User: Which surface of the target, an autoinducer binding domain-containing protein from Lysobacter silvestris, does this 93-residue minibinder cover?
Target: MLNNYPQSWQRVYQEQGYLQIDPAVRHGMSSISPYVWSGIDKKSEEIPFWEDANFHGIASGWAQPVQTPNGIRGMFTVTRSAELITAGEIRDRMPKLLWLSQVAHYGLAQHLIQRPNSARLNKLTDRELEVMRWIAEGKTSSEIAIILSISERTVNFHTNCAMTKLEAPNRTAAVVRAVLFGLIT
Starting binder: MKKKKKKKEFALRFIFFLPDGEVFIIIFTLPDGDLRVDVMIFDGDKIYKASDDDDDDDDDEEEIEEEKEELLYHLEKFLSLDEIKEILKELDE

Predicted structure:
């Protein structure tokens, strides 16, 4: 592929930090509804992202956020390089595309969680796990500080580290993900 | 050239955001009617790649061919590569 598609896009995506600003990813953080783009229906702050995507052969697309009970987030995307995907084409194909997104995500997410090299399952420290367990018991940061004989500031530090490692937006989500990943009981 | 634009090359991409910050990306395309599978793992500044044949890029990044084969093995328990190929063909129609 002399035109650097789609591998050149994935490299640019990582190098430019696009994961943090990708409109489809942002949509999937709060919704399971599909996200569609056509290159002409964009907010001004998103235009540079979509211009780069189009240059690398991603003219339009349909993205379906997916997740499983184990909490792995995913995105299934159908992209087209030369022509825009019409609303009619998406509507006609949506049942099959939704099915595909769920089957492929479920099939691979189970494997990826069970990989021996899944650093996530082994990268929470013992203190982070202890803090997550007490949060699951309904304890406040000040109560946990007393229980563990550490400062409340230190409890909050471990909580924030665990949230980052679990990619959780809040403490409750972190605990749910820790349980789902089998990190705590 | 409008003739080339008539070929509607689609890509199917599965992106997985792992808890440790890795991002797994699997891409299926159908160049010239043959299914192509590309796998990439993004881990901060590191990129690990595997391609389906000899026309992969000449990138110096670390290869992950064994992980690609294992991913495809597990995927086929739920979704065969022939089904993926058929879906790509149907999208072109």
């Amino acid at each position: 592929m002399l035109n650097n598609y789609p591998q050149s896009w994935q490299r640019v995506y990582q190098e430019q930090g696009y994961l943090q600003i990708d409109p489809a990813v942002r949509h999937g953080m709060s919704s399971i509804s599909p996200y569609v783009w056509s290159g002409i229906d964009k907010k001004s702050e998103e235009i540079p992202f979509w211009e780069d995507a189009n240059f690398h052969g991603i003219a339009s697309g349909w993205a379906q956020p997916v997740q499983t009970p184990n909490g792995i987030r995913g995105m299934f995307t159908v992209t087209r390089s030369a022509e825009l995907i019409t609303a009619g084409e998406i509507r006609d194909r949506m049942p099959k595309l939704l099915w595909l997104s769920q089957v492929a995500h479920y099939g691979l997410a189970q494997h990826l969680i069970q990989r021996p090299n899944s650093a996530r399952l082994n990268k929470l420290t013992d203190r982070e796990l202890e803090v997550m367990r007490w949060i699951a018991e309904g304890k406040t940061s000040s109560e946990i500080a007393i229980i563990l004989s550490i400062s409340e500031r230190t409890v909050n530090f471990h909580t924030n580290c665990a949230m980052t490692k679990l990619e959780a937006p809040n403490r409750t989500a972190a605990v749910v993900r820790a349980v789902l990943f089998g990190l705590i009981t | 050239m409008k003739k080339k634009k008539k070929k509607k090359e689609f890509a199917l991409r599965f992106i997985f955001f792992l808890p440790d910050g890795e991002v797994f990306i699997i891409i299926f395309t159908l160049p010239d009617g043959d299914l192509r599978v590309d796998v990439m793992i993004f881990d901060g500044d590191k990129i690990y790649k595997a391609s389906d044949d000899d026309d992969d890029d000449d990138d110096d990044e670390e290869e992950i061919e064994e992980e690609k084969e294992e991913l495809l093995y597990h995927l086929e328990k739920f979704l065969s590569l022939d089904e993926i190929k058929e879906i790509l063909k149907e999208l072109d129609e």

Model: It covers an exposed strand edge and the helices on either side. The binder's first strand pairs with target residues Arg73 to Thr79, and its helices lie along the target helix around Leu100 and Leu108. All structures and outcomes here are model predictions, and real binding may differ. Changes are always in the binder, and the residues they contact are the target's.

User: The first candidate is G44Q with I47Q. Gly44 has no steady contact, and Ile47 grazes Gln14. What happens to the strength of the complex?

Model: Nothing notable is predicted, so the start remains the working design. Gln47 hydrogen bonds to Gln20, but these loop positions seem peripheral.

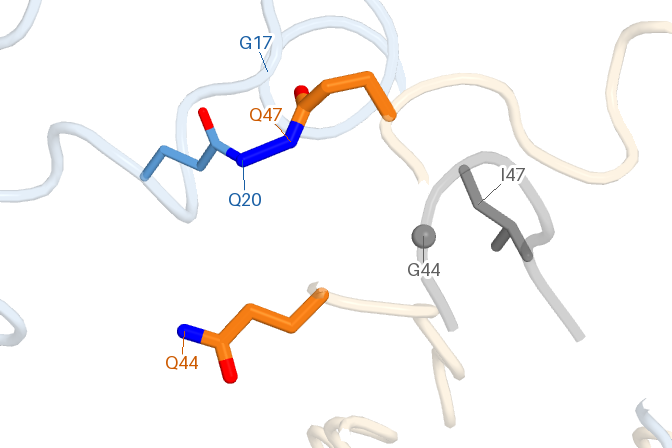
I47Q and G44Q near target Gly17 and Gln20, with old side chains gray, new ones orange and target residues blue. Each close-up shows one of several predicted models, with close polar atoms joined by dashes; only those that persist from model to model count as bonds in the text.

User: In the first strand, Ala11 touches Tyr5 and pairs with Thr79, while Phe16 rests on His105, Leu108, Ala109 and Leu112. Will A11V with F16L bind worse?

Model: No, better, by prediction, and this becomes the working design. Val11 adds Pro6, and Leu16 adds Ile72 while keeping the helix contacts. Valine suits strands, and leucine may fit this hydrophobic groove more easily; either could be responsible.

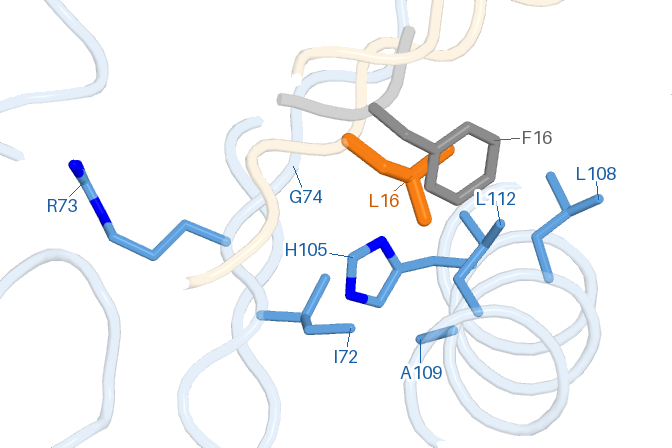
F16L among target Ile72, His105, Leu108, Ala109 and Leu112.

User: Glu22 forms a salt bridge with Arg115, and Phe78 lies on Tyr106 and Gly107. After E22I and F78I, does binding go down?

Model: Yes, it is predicted to. Ile22 trades the bridge for Leu19, Ile78 trades Gly107 for Val103, and the binder's Leu16 loses His105 and Ala109. The charge may matter, or a flat ring may cover the glycine better.

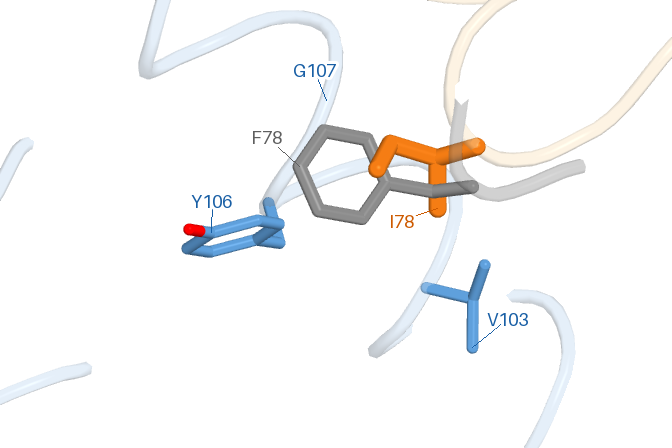
F78I beside target Val103, Tyr106 and Gly107.

User: Ile15 touches Met75 and pairs with its backbone; Glu66 has no steady contact. Is I15Y with E66Y a gain or a loss?

Model: A predicted gain, and both changes join the working design. Tyr15 keeps the pairing and spreads over Val25, Met75 and Thr77, although some salt bridges elsewhere disappear. Tyr66 makes no steady contact, so the ring at 15 is the likelier cause.

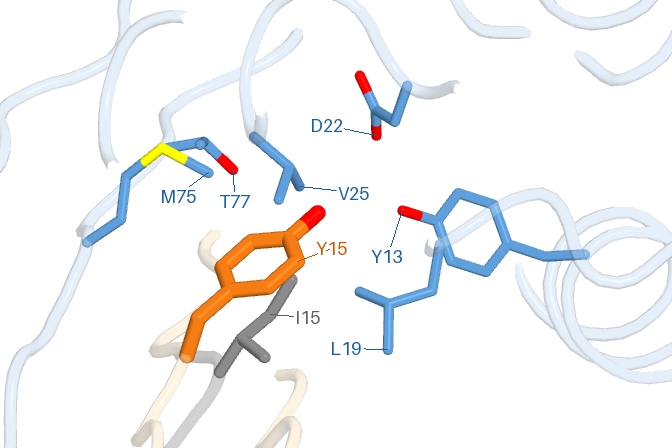
I15Y near target Val25, Met75 and Thr77.

User: Neither Ile41 nor Asp45 touches the target steadily. Would I41H with D45N raise or lower binding?

Model: Neither, in the model, so the working design stands. His41 only brushes Arg115 and Asn45 finds no steady partner, which probably explains the indifference.

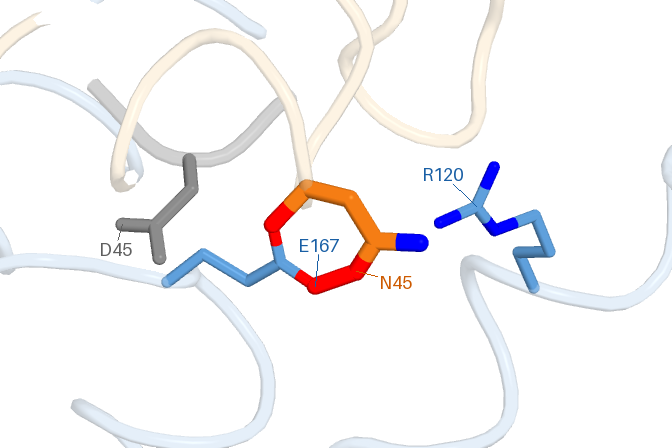
D45N with target Arg120 and Glu167.

User: Phe10 sits against Val78, Arg80 and Ile85, and Phe14 against Phe76, Leu100, Ala104 and Leu108. Does F10E with F14L hold the target more firmly?

Model: No, less firmly, the prediction says. Glu10 forms a salt bridge with Arg80 but gives up Val78 and Ile85, and Leu14 no longer reaches Leu100. Lost hydrophobic packing at either position could explain it.

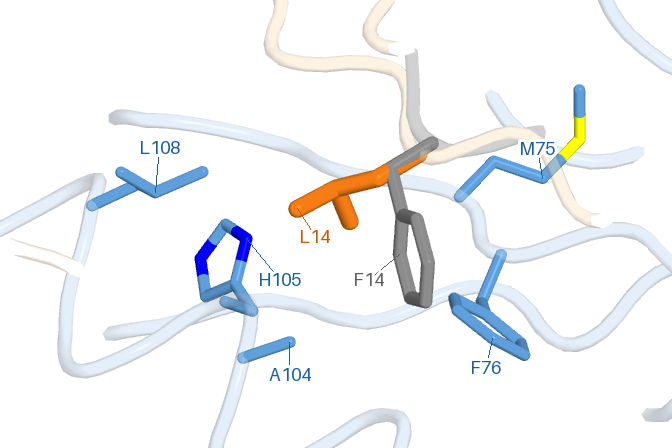
F14L among target Phe76, Ala104 and Leu108.

User: Leu18 touches Leu112, and Phe24 touches Leu112 and Arg115. What do L18I and F24Y do to the complex's strength?

Model: Nothing notable is expected, and neither is kept. Ile18 adds Ile72, while Tyr24 loses Arg115. Both conservative changes still cover Leu112, which may be enough.

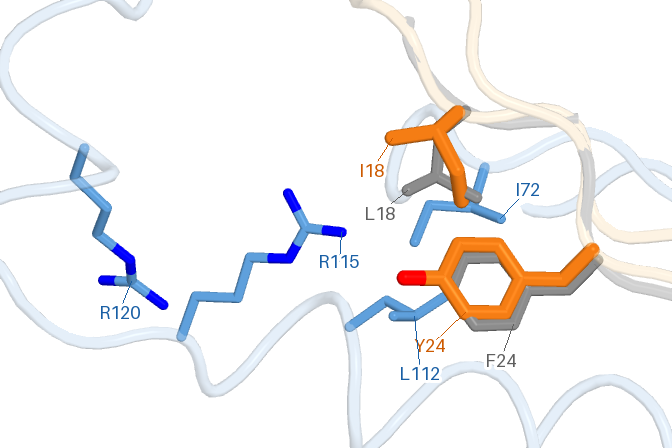
L18I and F24Y near target Ile72, Leu112 and Arg115.

User: Phe10 still covers Val78, Arg80 and Ile85. Arg13 pairs with Thr77 and hydrogen bonds to Thr79. Will F10D with R13M bind worse?

Model: No, about equally in the model, so the working design stays. Asp10 forms a salt bridge with Arg80, and Met13 keeps the backbone pairing. Since an acid is tolerated at 10 here, F14L becomes the likelier cause of the earlier loss, though it is never tried alone.

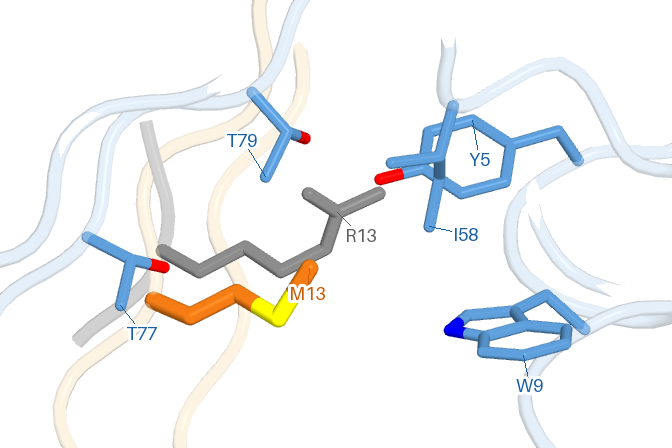
R13M near target Thr77 and Thr79.

User: Phe17 pairs with Arg73 and covers Val25, Met29 and Gly74; Asp38 has no steady contact. After F17L and D38G, does binding drop?

Model: Yes, a drop is predicted. Leu17 keeps the pairing but loses Val25 and Gly74, suggesting that it underfills the site. Glycine at 38 could also loosen the binder's third strand.

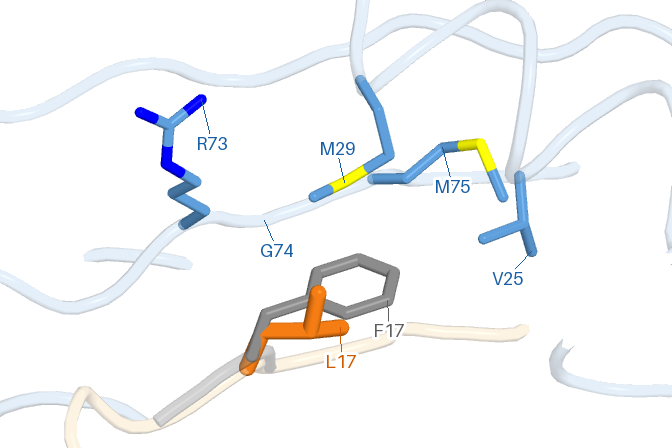
F17L among target Val25, Met29, Arg73 and Gly74.

User: On the binder's first helix, Glu67 hydrogen bonds to His111 and bridges to Arg115, and Glu70 touches His111. Is E67Y with E70W a gain or a loss?

Model: Seemingly a wash in the prediction, and it is not carried forward. The pose shifts, with Tyr67 hydrogen bonding to Arg115 and Trp70 covering His111, Arg115 and Pro116. Losses elsewhere may offset the new packing.

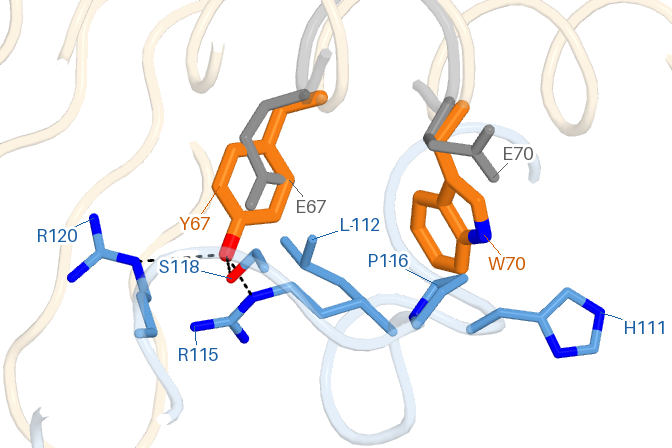
E70W and E67Y near target His111, Arg115, Pro116 and Ser118.

User: Tyr15 pairs with Met75 and covers Val25 and Thr77, while Phe78 lies on Tyr106 and Gly107. Would Y15P with F78T raise or lower binding?

Model: Lower it greatly, by prediction; the model cannot place the binder reliably. Proline lacks the backbone NH used in strand pairing, and threonine offers far less surface than phenylalanine, so both may contribute.

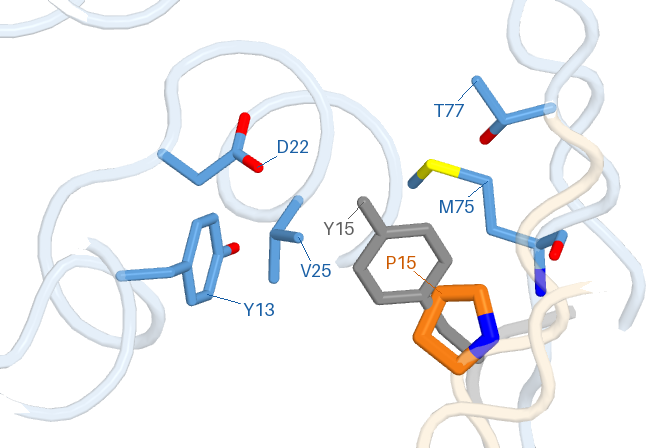
Y15P with target Val25, Met75 and Thr77.

User: Glu70 touches His111, and Ile87, in the second helix, touches Lys96 and Leu100. Does E70G with I87V hold the target more firmly?

Model: No, just as firmly in the model, so nothing is adopted. Val87 keeps both contacts, and Gly70 hardly reaches His111. With tryptophan also tolerated, position 70 seems to matter little.

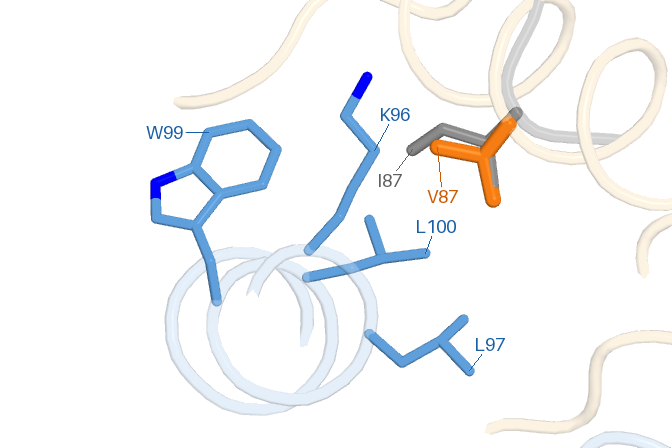
I87V near target Lys96 and Leu100.

User: Ile26, in the second strand, rests on Leu108, and Ile87 on Lys96 and Leu100. What do I26T and I87F do to the complex's strength?

Model: They are predicted to weaken it greatly. The pose shifts: Thr26 hydrogen bonds to Gln10 instead, Phe87 adds Leu97, and the binder's Phe14 loses Leu100. A polar group at 26 or excess bulk at 87 may unsettle the packing.

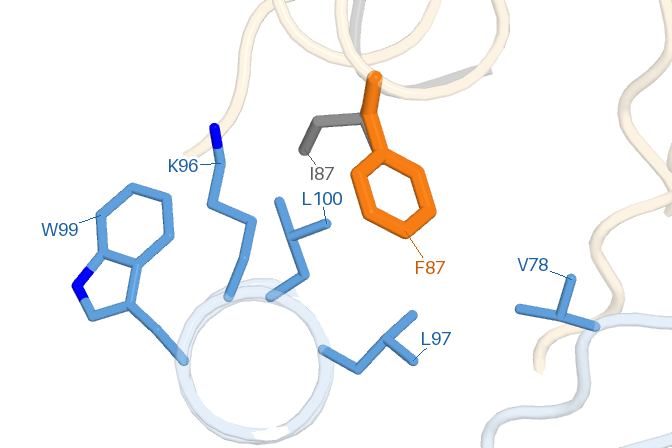
I87F beside target Lys96, Leu97 and Leu100.

User: Phe17 covers Val25, Met29, Arg73 and Gly74, and the loop residue Leu79 touches Trp99 and Ala104. Will F17Y with L79F bind worse?

Model: Yes, far worse, by prediction. Tyr17 loses Met29, while Phe79 adds Leu100 and Val103. The hydroxyl may not suit that nonpolar spot, or the ring at 79 may crowd the helix, but the contacts alone don't explain so large a fall.

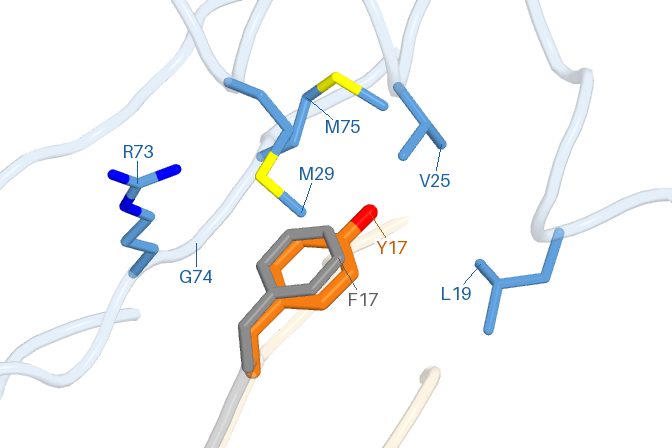
F17Y among target Val25, Met29, Arg73 and Gly74.

User: Arg13 bonds to Thr77 and Thr79. His74 touches Gln110 and His111 and hydrogen bonds to Gln114. After R13H and H74E, does binding go down?

Model: No, it is expected to stay level, and the working design is unchanged. His13 keeps the pairing and adds a bond to Thr77, while Glu74 loses the Gln114 bond. These polar side-chain contacts appear replaceable.

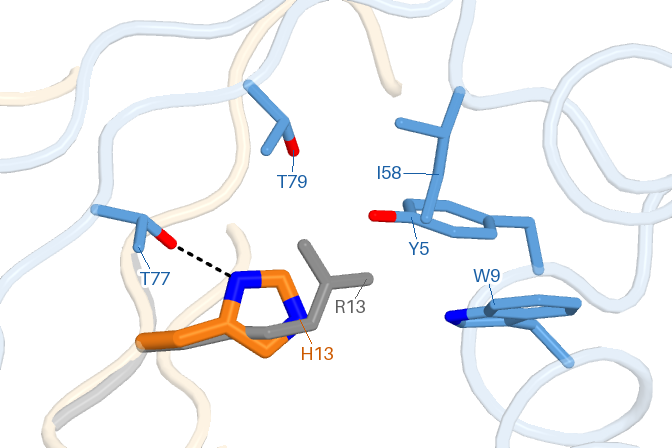
R13H near target Thr77 and Thr79.

User: Glu9 only skims Thr79, Arg80 and Ser81, while Arg13 bonds to Thr77 and Thr79. Is E9D with R13P a gain or a loss?

Model: A large predicted loss. Asp9 merely grazes Tyr5. Pro13 retains a backbone bond to Thr77, but the binder's Leu12 loses Phe76 and its Tyr15 loses Thr77. Since methionine and histidine are tolerated at 13, proline probably distorts the strand.

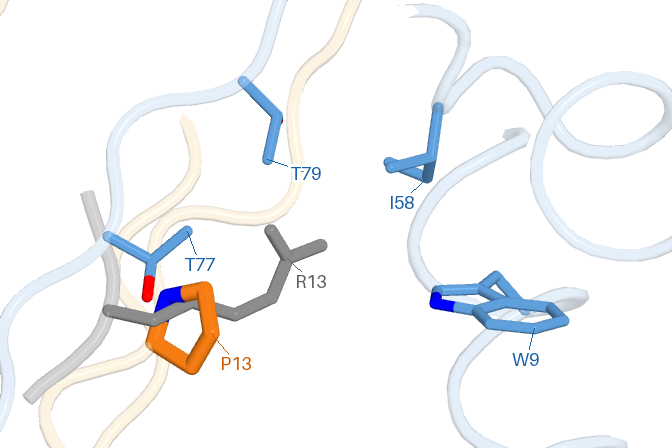
R13P near target Thr77 and Thr79.

User: Phe42 covers Tyr13, Gln14 and Leu19, and Leu79 touches Trp99 and Ala104. Would F42W with L79V raise or lower binding?

Model: Lower it, the model suggests. Trp42 leaves Tyr13 and Gln14 for Gln20, and Val79 trades Ala104 for Leu100 and Val103. Either side chain may fit less well than the original.

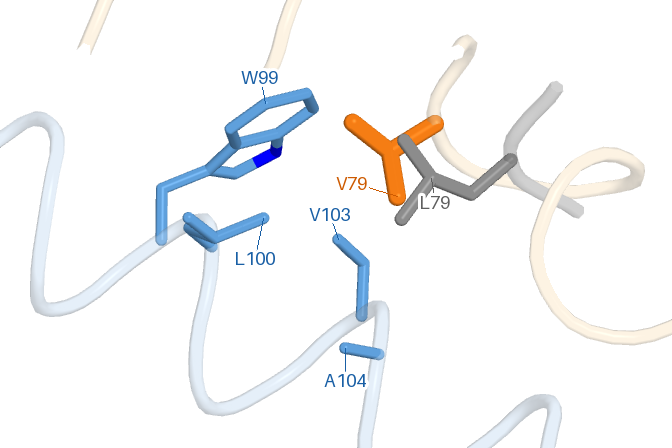
L79V among target Trp99, Leu100, Val103 and Ala104.

User: Which design comes out best?

Model: The one carrying A11V, I15Y, F16L and E66Y, which is predicted to bind far better than the start, with a confidently modelled interface.
Final binder: MKKKKKKKEFVLRFYLFLPDGEVFIIIFTLPDGDLRVDVMIFDGDKIYKASDDDDDDDDDEEEIEYEKEELLYHLEKFLSLDEIKEILKELDE

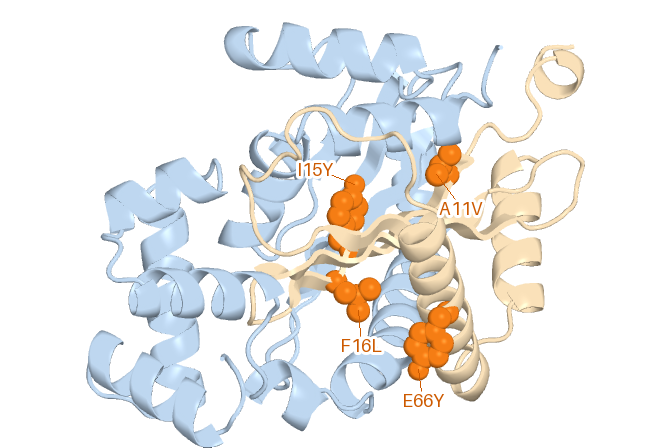
The final complex, with the target pale blue, the binder pale orange and the changed side chains as orange spheres.

User: What does this target want from a binder?

Model: The predictions favor a regular strand whose residues 11, 13, 15 and 17 pair with the target's Thr79, Thr77, Met75 and Arg73. On that strand they favor valine at 11, phenylalanine at 14 against Phe76 and Leu100, tyrosine at 15 over Met75, leucine at 16 against His105 and Leu112, and phenylalanine at 17 by Val25 and Met29.

Around it, they favor keeping the binder's Glu22, Ile26, Phe42, Phe78 and Leu79, with a modest aliphatic side chain at 87. Binder positions 10, 13, 67, 70 and 74 accept varied side chains. They disfavor proline in the pairing strand and, more tentatively, resizing the main hydrophobic contacts beyond the favored choices. Because every candidate pairs two changes, each single-position preference remains an inference.